The target is dUTP diphosphatase, an enzyme that hydrolyses dUTP and so helps keep uracil out of DNA. Its site is a largely nonpolar stretch of strands, bordered by loops and a helix.

Target sequence: MINIKVKEIRPGSLPERHGDWIDLKAGMTVKYNKGDFLMIPLGVAMKLPQEYEGHLLPRSSTFKKYKILLVNSTGIIDNAYCGNGDEWQFPALAMEDGVIKKGDRIAQFRVVPVMKSVKFSIREDLGSKDRGGFGSTGV

Starting binder, 63 residues: RRELYEEVLRELGLEPTEEAVKFLERAMEFLEETGQFSGSMSEESFRSFARKNAEAFRDFFRR

Modelled complex:
Amino acid sequence: MINIKVKEIRPGSLPERHGDWIDLKAGMTVKYNKGDFLMIPLGVAMKLPQEYEGHLLPRSSTFKKYKILLVNSTGIIDNAYCGNGDEWQFPALAMEDGVIKKGDRIAQFRVVPVMKSVKFSIREDLGSKDRGGFGSTGV
Amino acid sequence: RRELYEEVLRELGLEPTEEAVKFLERAMEFLEETGQFSGSMSEESFRSFARKNAEAFRDFFRR
């Protein structure tokens, strides 16, 4: 079981798990015009375990309903972003005029293991034939 | 980096007007200003963002 410490910065903003992903809600109502750049607060701060990072995405319906894009497409949230004031946000580009109401589920996330420590062992010879040569000839 | 934005616009089938280039520049700057996300916005990830959202960007620049 993965334990995520959550601080509810804005009332009603606790995450909701739906299958493999966890939904996040708009922490306030936001009205916007086409071309606006928006930092939409998600109303929570979270402390991920040291072995994990967060991957934040829009929900599949987010663009259709609100015509907003998550700038960067996928937000990778380092486990060091874990202070009481480190509110999770949805940096958005508004492609049309619209409104998002407080509590609307506009984002989702999951946690993914961080890469283990990596060591490079330098070699002149990897000890294997090229994929086209060795694997095709067998023996 | 103005050449990047011009190339992206052309890949989307859009005229690289000064207004469109400045808008993409602002989008890149906005992304870089967030302290929440780890990693940097590289030229390749910006191209990927634009390609994934090509239809939305084409509609955005129409009146």

All structures and binding changes here are computational predictions, and none has been measured. The target's strands supply G35, F37, M39, L69, P91 and L93, its loops K34, V71, N72 and M95, and the helix F63. The binder meets them with its second and third helices and the loop between. Each round makes one or more swaps in the running best, initially the starting binder.

Problem 1. Would you expect R62E to destabilise the binder–target complex?

Solution. No, predicted stability stays about the same, and the swap is not kept. Binder R62, at the end of the third helix, only grazes target K34, and the glutamate finds no lasting partner. Binder T34 picks up target P91, and binder R63 a backbone hydrogen bond to target K34, without evident benefit. Reversing a charge this peripheral seems to matter little.

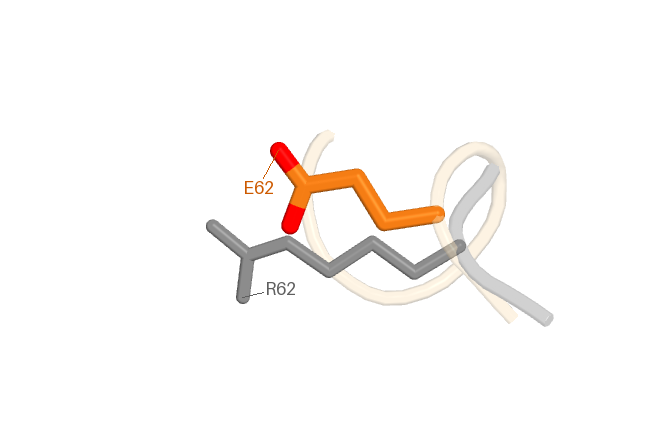
R62E, with no target residue close enough to draw; close-ups show the old side chain in gray, the new one in orange and target residues in blue. Here and below, any dashes link polar atoms that lie close in one sampled model; only those that persist from model to model count as bonds in the text.

Problem 2. Would F30V+N53V strengthen the binder's grip?

Solution. No, the predicted grip is far weaker, and the pair is dropped. Binder F30, in the second helix, lies against target F37, L38, M39, V71 and P91, while binder N53, in the third, touches target L69. The variant cannot be placed reliably. Valine may be too short to replace the ring and is a poor helix former, but the swaps cannot be judged separately.

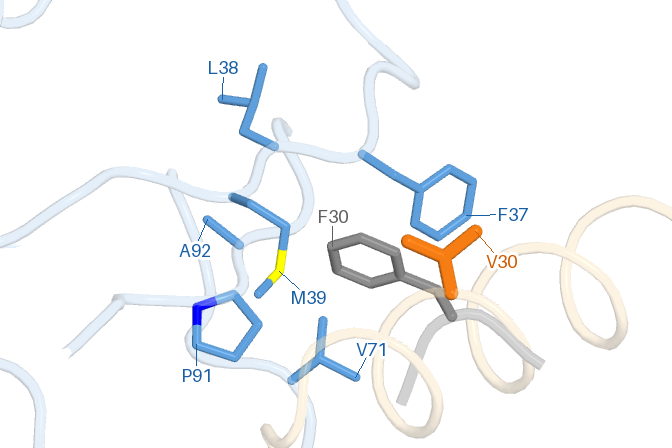
F30V, overlaid on the earlier pose, with target F37, L38, M39, V71 and P91.

Problem 3. Is binding impaired by K52T?

Solution. No, predicted binding is roughly preserved, and the running best stands. Lysine and threonine at this third-helix position both just brush target S73, so the interface probably depends little on the length or charge that is lost.

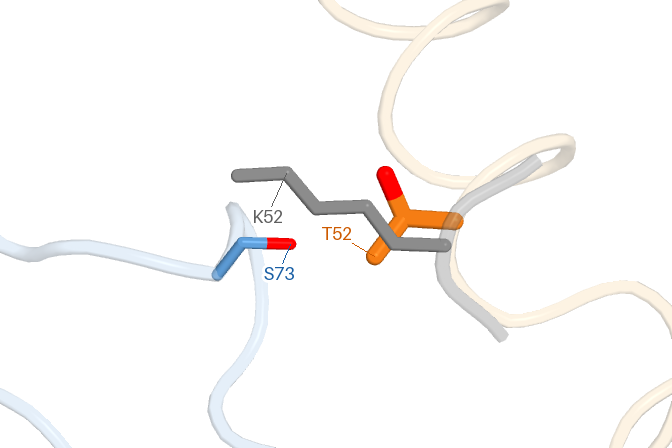
K52T beside target S73.

Problem 4. Evaluate how A27L affects this binder compared with the running best.

Solution. It is predicted to outperform the reference and becomes the running best. Both alanine and leucine, in the second helix, rest on target F37, but the larger side chain plausibly covers more of that ring. The surroundings shift too: binder T34 gains target P91, binder F30 loses target L38, and binder Q36 leaves target I77 and Y81.

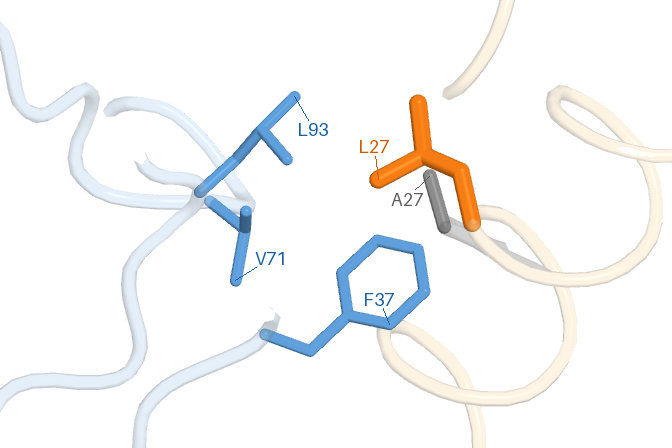
A27L with target F37, V71 and L93.

Problem 5. Would F23R leave the binder binding any differently from the running best?

Solution. Yes, far more weakly by prediction, so it is discarded. Binder F23, in the second helix, covers target G35, F37 and L93. With arginine, no trustworthy pose emerges. A flat ring can lie close over glycine and nonpolar side chains, whereas a charged group there would probably lose water without finding a partner.

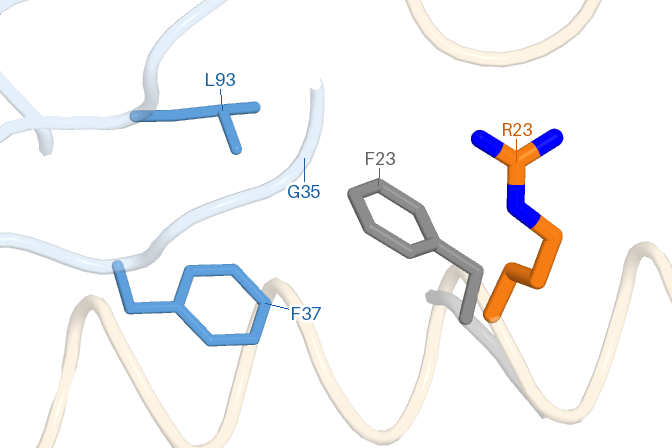
F23R, overlaid on the earlier pose, with target G35, F37 and L93.

Problem 6. Is F30R a neutral change as far as binding goes?

Solution. No, it is predicted to be detrimental and is not kept. The arginine still touches target F37 but gives up the ring's hold on target M39, V71 and P91. Binder L27 spreads to target V71 and L93, and binder L31 to target P91, but binder F23 and R26 lose target F37, and binder T34 loses target P91. This rearrangement apparently cannot make up for a broad nonpolar ring.

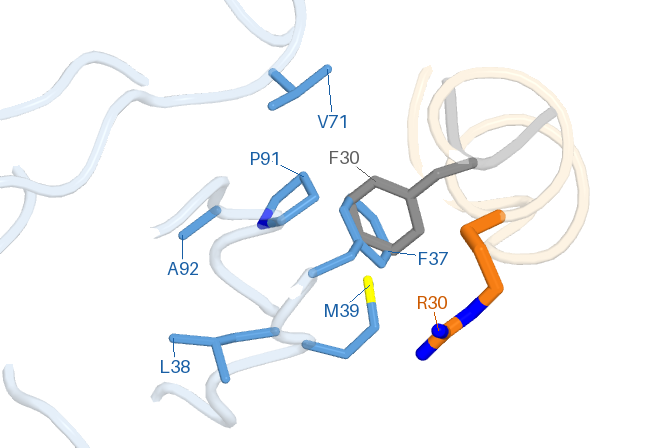
F30R among target F37, M39, V71 and P91.

Problem 7. Would you expect L31K+F57Q to destabilise the complex?

Solution. Yes, the model has it greatly destabilised, and the pair is set aside. Binder L31, in the second helix, meets target V71 and N72, and binder F57, in the third, meets target L93 and M95. The variant has no dependable binding position. Both swaps put polar groups into largely greasy contacts, so either or both could be responsible.

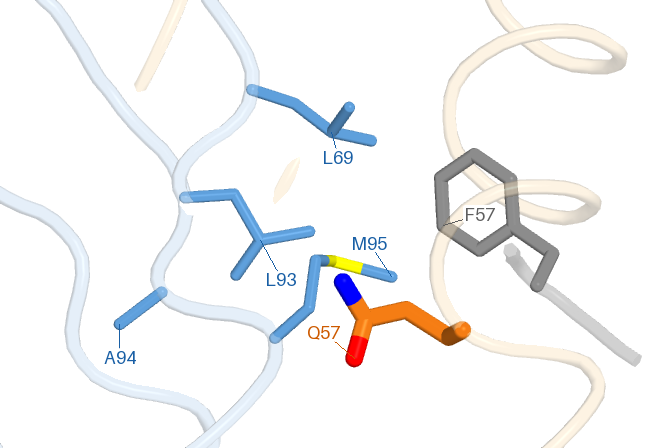
F57Q, overlaid on the earlier pose, with target L69, L93, A94 and M95.

Problem 8. Would F37W+N53M strengthen the binder's grip?

Solution. No, the computed grip weakens sharply, and neither swap is kept. The binder's own F37, in the connecting loop, by now only skims target I76, while binder N53 sits against target L69. No convincing pose is found afterwards. Extra bulk might disturb the loop or crowd the third helix, but the contacts do not settle the cause.

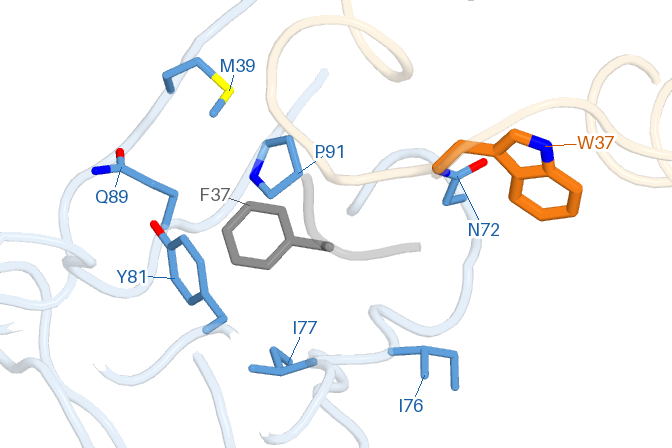
Binder F37W, overlaid on the earlier pose, with target residues including M39, N72, I76 and P91.

Problem 9. Is binding impaired by S38R+F49L?

Solution. Yes, predicted binding is severely impaired, and the running best is unchanged. Binder S38, in the loop, has no persistent target contact at this stage, whereas binder F49, in the third helix, lies on target L69 and V71. The variant's placement is uncertain. Leucine may fit less well than the ring, though a long, charged side chain in the loop could also interfere.

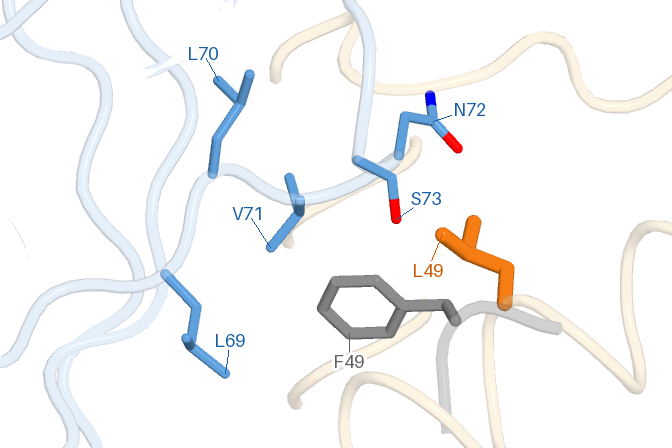
F49L, overlaid on the earlier pose, with target L69, L70, V71, N72 and S73.

Problem 10. Evaluate how F60M affects this binder compared with the running best.

Solution. It is predicted to underperform the reference badly and is dropped. Binder F60, late in the third helix, presses against target K34, G35 and M95 and makes a backbone hydrogen bond to that lysine. With methionine, the model cannot settle on a pose. Since both side chains are nonpolar, the ring's shape and rigidity probably matter.

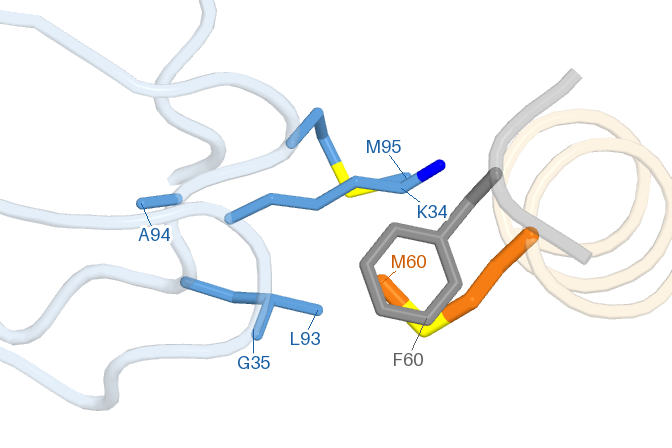
F60M with target K34, G35, L93, A94 and M95.

Problem 11. Would F30I+F60W leave the binder binding any differently?

Solution. Yes, it is expected to bind far more weakly and is not kept. The swaps replace the ring over target F37, M39, V71 and P91 with a smaller, branched side chain, and the ring at target K34, G35 and M95 with a larger one. No reliable pose remains. Staying hydrophobic is apparently not enough, though the loss cannot be assigned to either swap.

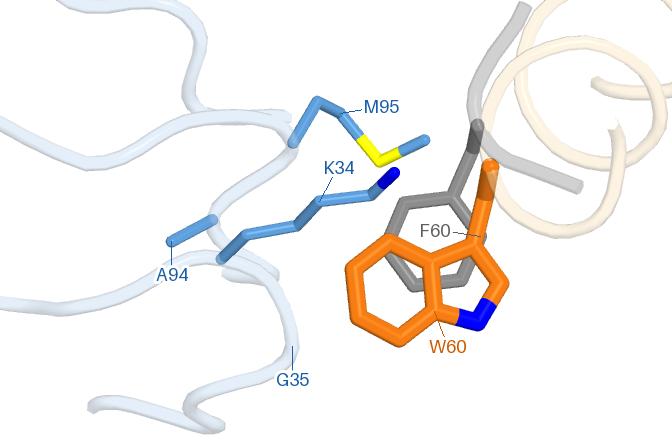
F60W with target K34, G35, A94 and M95.

Problem 12. Is F30K neutral for binding?

Solution. No, it is strongly detrimental in the prediction, and binder F30 stays. With lysine facing target F37, M39, V71 and P91, the binder has no well-defined position. Like arginine, it offers a flexible chain and a charge to a nonpolar surface. Every replacement so far, alone or paired, is consistent with a preference for phenylalanine here.

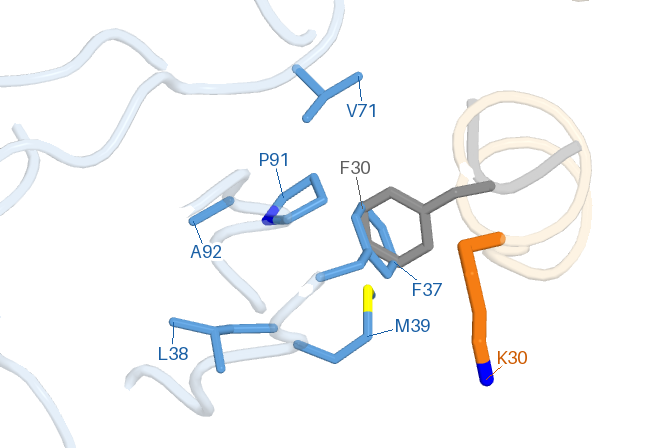
F30K among target F37, M39, V71 and P91.

Problem 13. Would you expect L31M to destabilise the complex?

Solution. No, the complex is predicted to be much more stable, and this becomes the running best, carrying A27L+L31M. Methionine keeps leucine's contacts with target V71 and N72 and adds a backbone hydrogen bond to that asparagine. Binder L27 also reaches target L93, and binder R63 makes a backbone hydrogen bond to target K34. An unbranched nonpolar chain may let the second helix seat better against the target's loop.

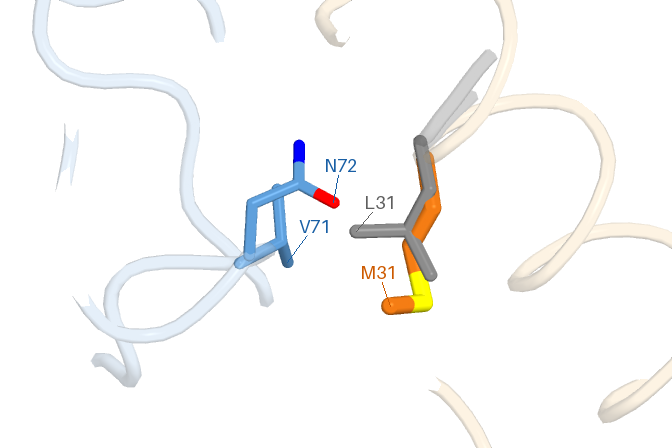
L31M beside target V71 and N72.

Problem 14. Would F37N+F60R strengthen the binder's grip?

Solution. No, the modelled grip is far weaker, and the pair is discarded. Binder F37 now leans on target N72, and binder F60 still covers target K34, G35 and M95. Without these rings, no credible pose appears. Arginine would put positive charge beside the target's lysine, a plausible penalty, but the loop swap may contribute too.

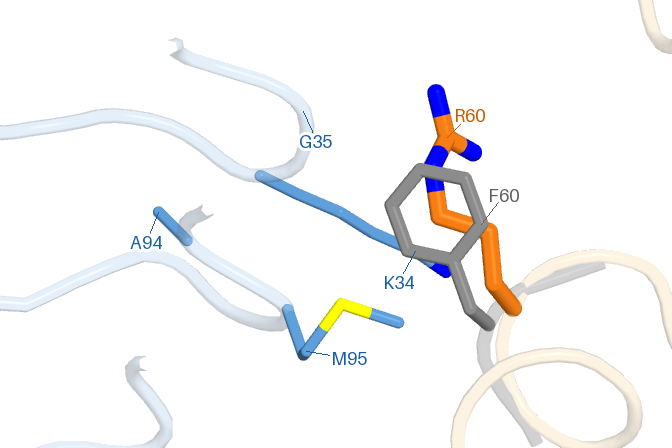
F60R with target K34, G35, A94 and M95.

Problem 15. Is binding impaired by F60M now that the binder carries L31M?

Solution. Yes, predicted binding is again heavily impaired, so the swap is dropped. This time there is a pose to inspect. Methionine keeps target K34 and M95, including the backbone hydrogen bond, but loses target G35. Binder A56 gains target M95, while binder F57 loses target L69 and binder R63 its bond to target K34. Glycine leaves the backbone exposed, and a flat ring probably covers it better than a thin chain.

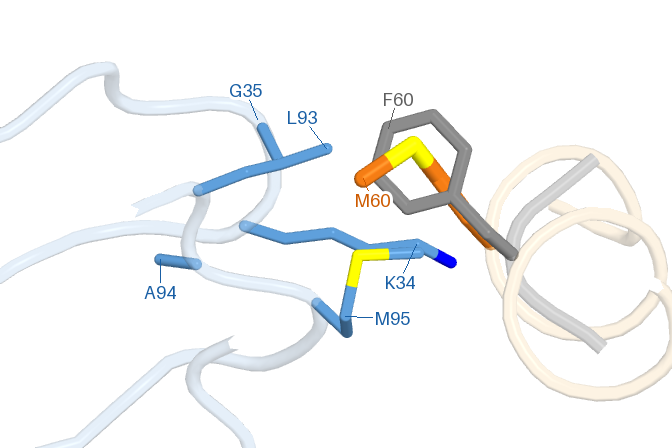
F60M in the binder carrying L31M, with target K34, G35 and M95.

Problem 16. Evaluate how S42L+R63N affects this binder compared with the running best.

Solution. It is predicted to outperform the reference, and both swaps join the running best. Binder position 42, in the third helix, has no stable target contact as either serine or leucine. Terminal R63 has a backbone hydrogen bond to target K34 and a salt bridge with target E96, whereas asparagine merely grazes the lysine. Binder L27 also loses target L93. The contacts do not explain the gain, and neither swap can be credited alone.

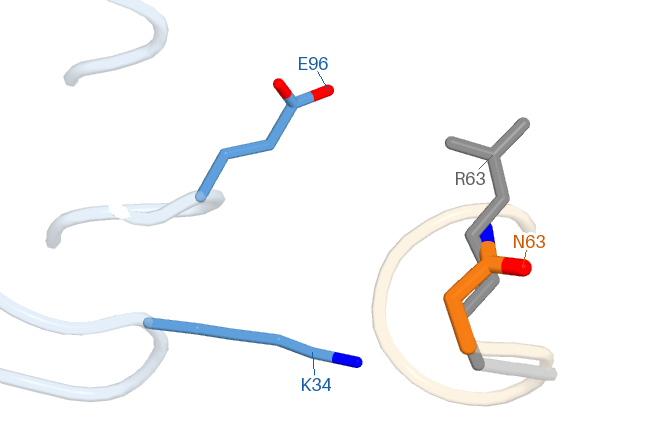
R63N with target K34 and E96.

Problem 17. Would F49W leave the binder binding any differently from the running best?

Solution. Yes, more weakly in the model, so binder F49 stays. Tryptophan keeps target L69, L70 and V71, extends to target S73 and L93, and hydrogen bonds to the backbone of target L70. However, binder F57 loses target L69. The larger ring may displace neighbouring packing, and touching more of the target need not mean fitting it better.

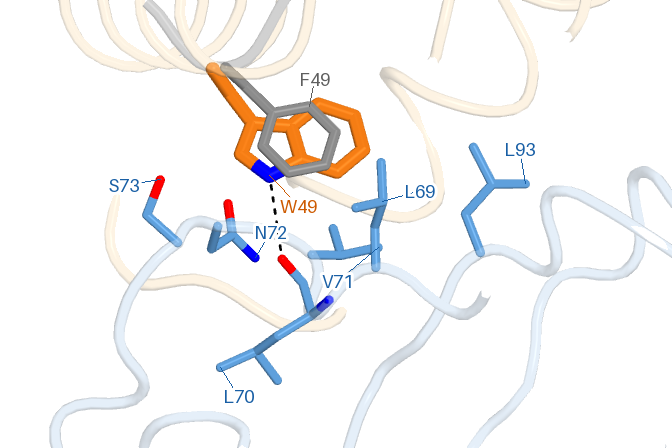
F49W with target L69, L70, V71, S73 and L93.

The best design overall carries A27L+L31M+S42L+R63N. It is predicted to bind far better than the starting binder, with a confidently modelled interface.

Final binder: RRELYEEVLRELGLEPTEEAVKFLERLMEFMEETGQFSGSMLEESFRSFARKNAEAFRDFFRN

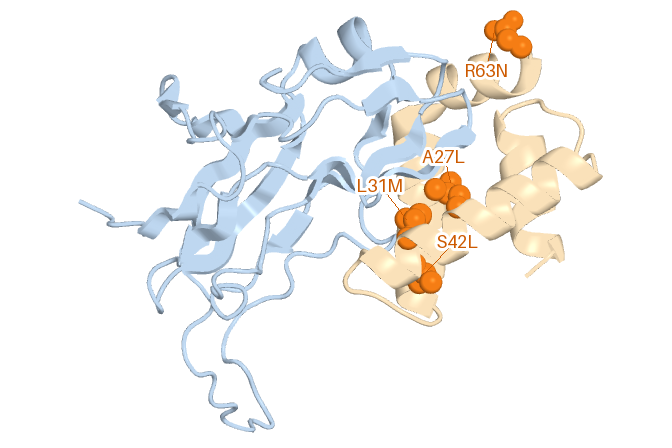
The final complex, with the target pale blue, the binder pale orange and side chains that differ from the start as orange spheres.

The predictions favor closely fitted nonpolar side chains on both contacting helices. Phenylalanine is preferred at binder 23 over target G35, F37 and L93, at binder 30 over target F37, M39, V71 and P91, and at binder 60 against target K34, G35 and M95. It also beats tryptophan at binder 49, beside target L69, L70 and V71. Binder F57 and N53 seem worth retaining, though they are changed only in pairs.

Between these anchors, the predictions favor leucine over alanine at binder 27, on target F37, and especially methionine over leucine at binder 31, by target V71 and N72. Binder L42 and N63 are supported only together, while positions 52 and 62 tolerate the swaps tried. The changes to avoid, on this computed evidence, are positive charges at binder 23 and 30, a flexible chain in place of the ring at 60, and a larger ring at 49.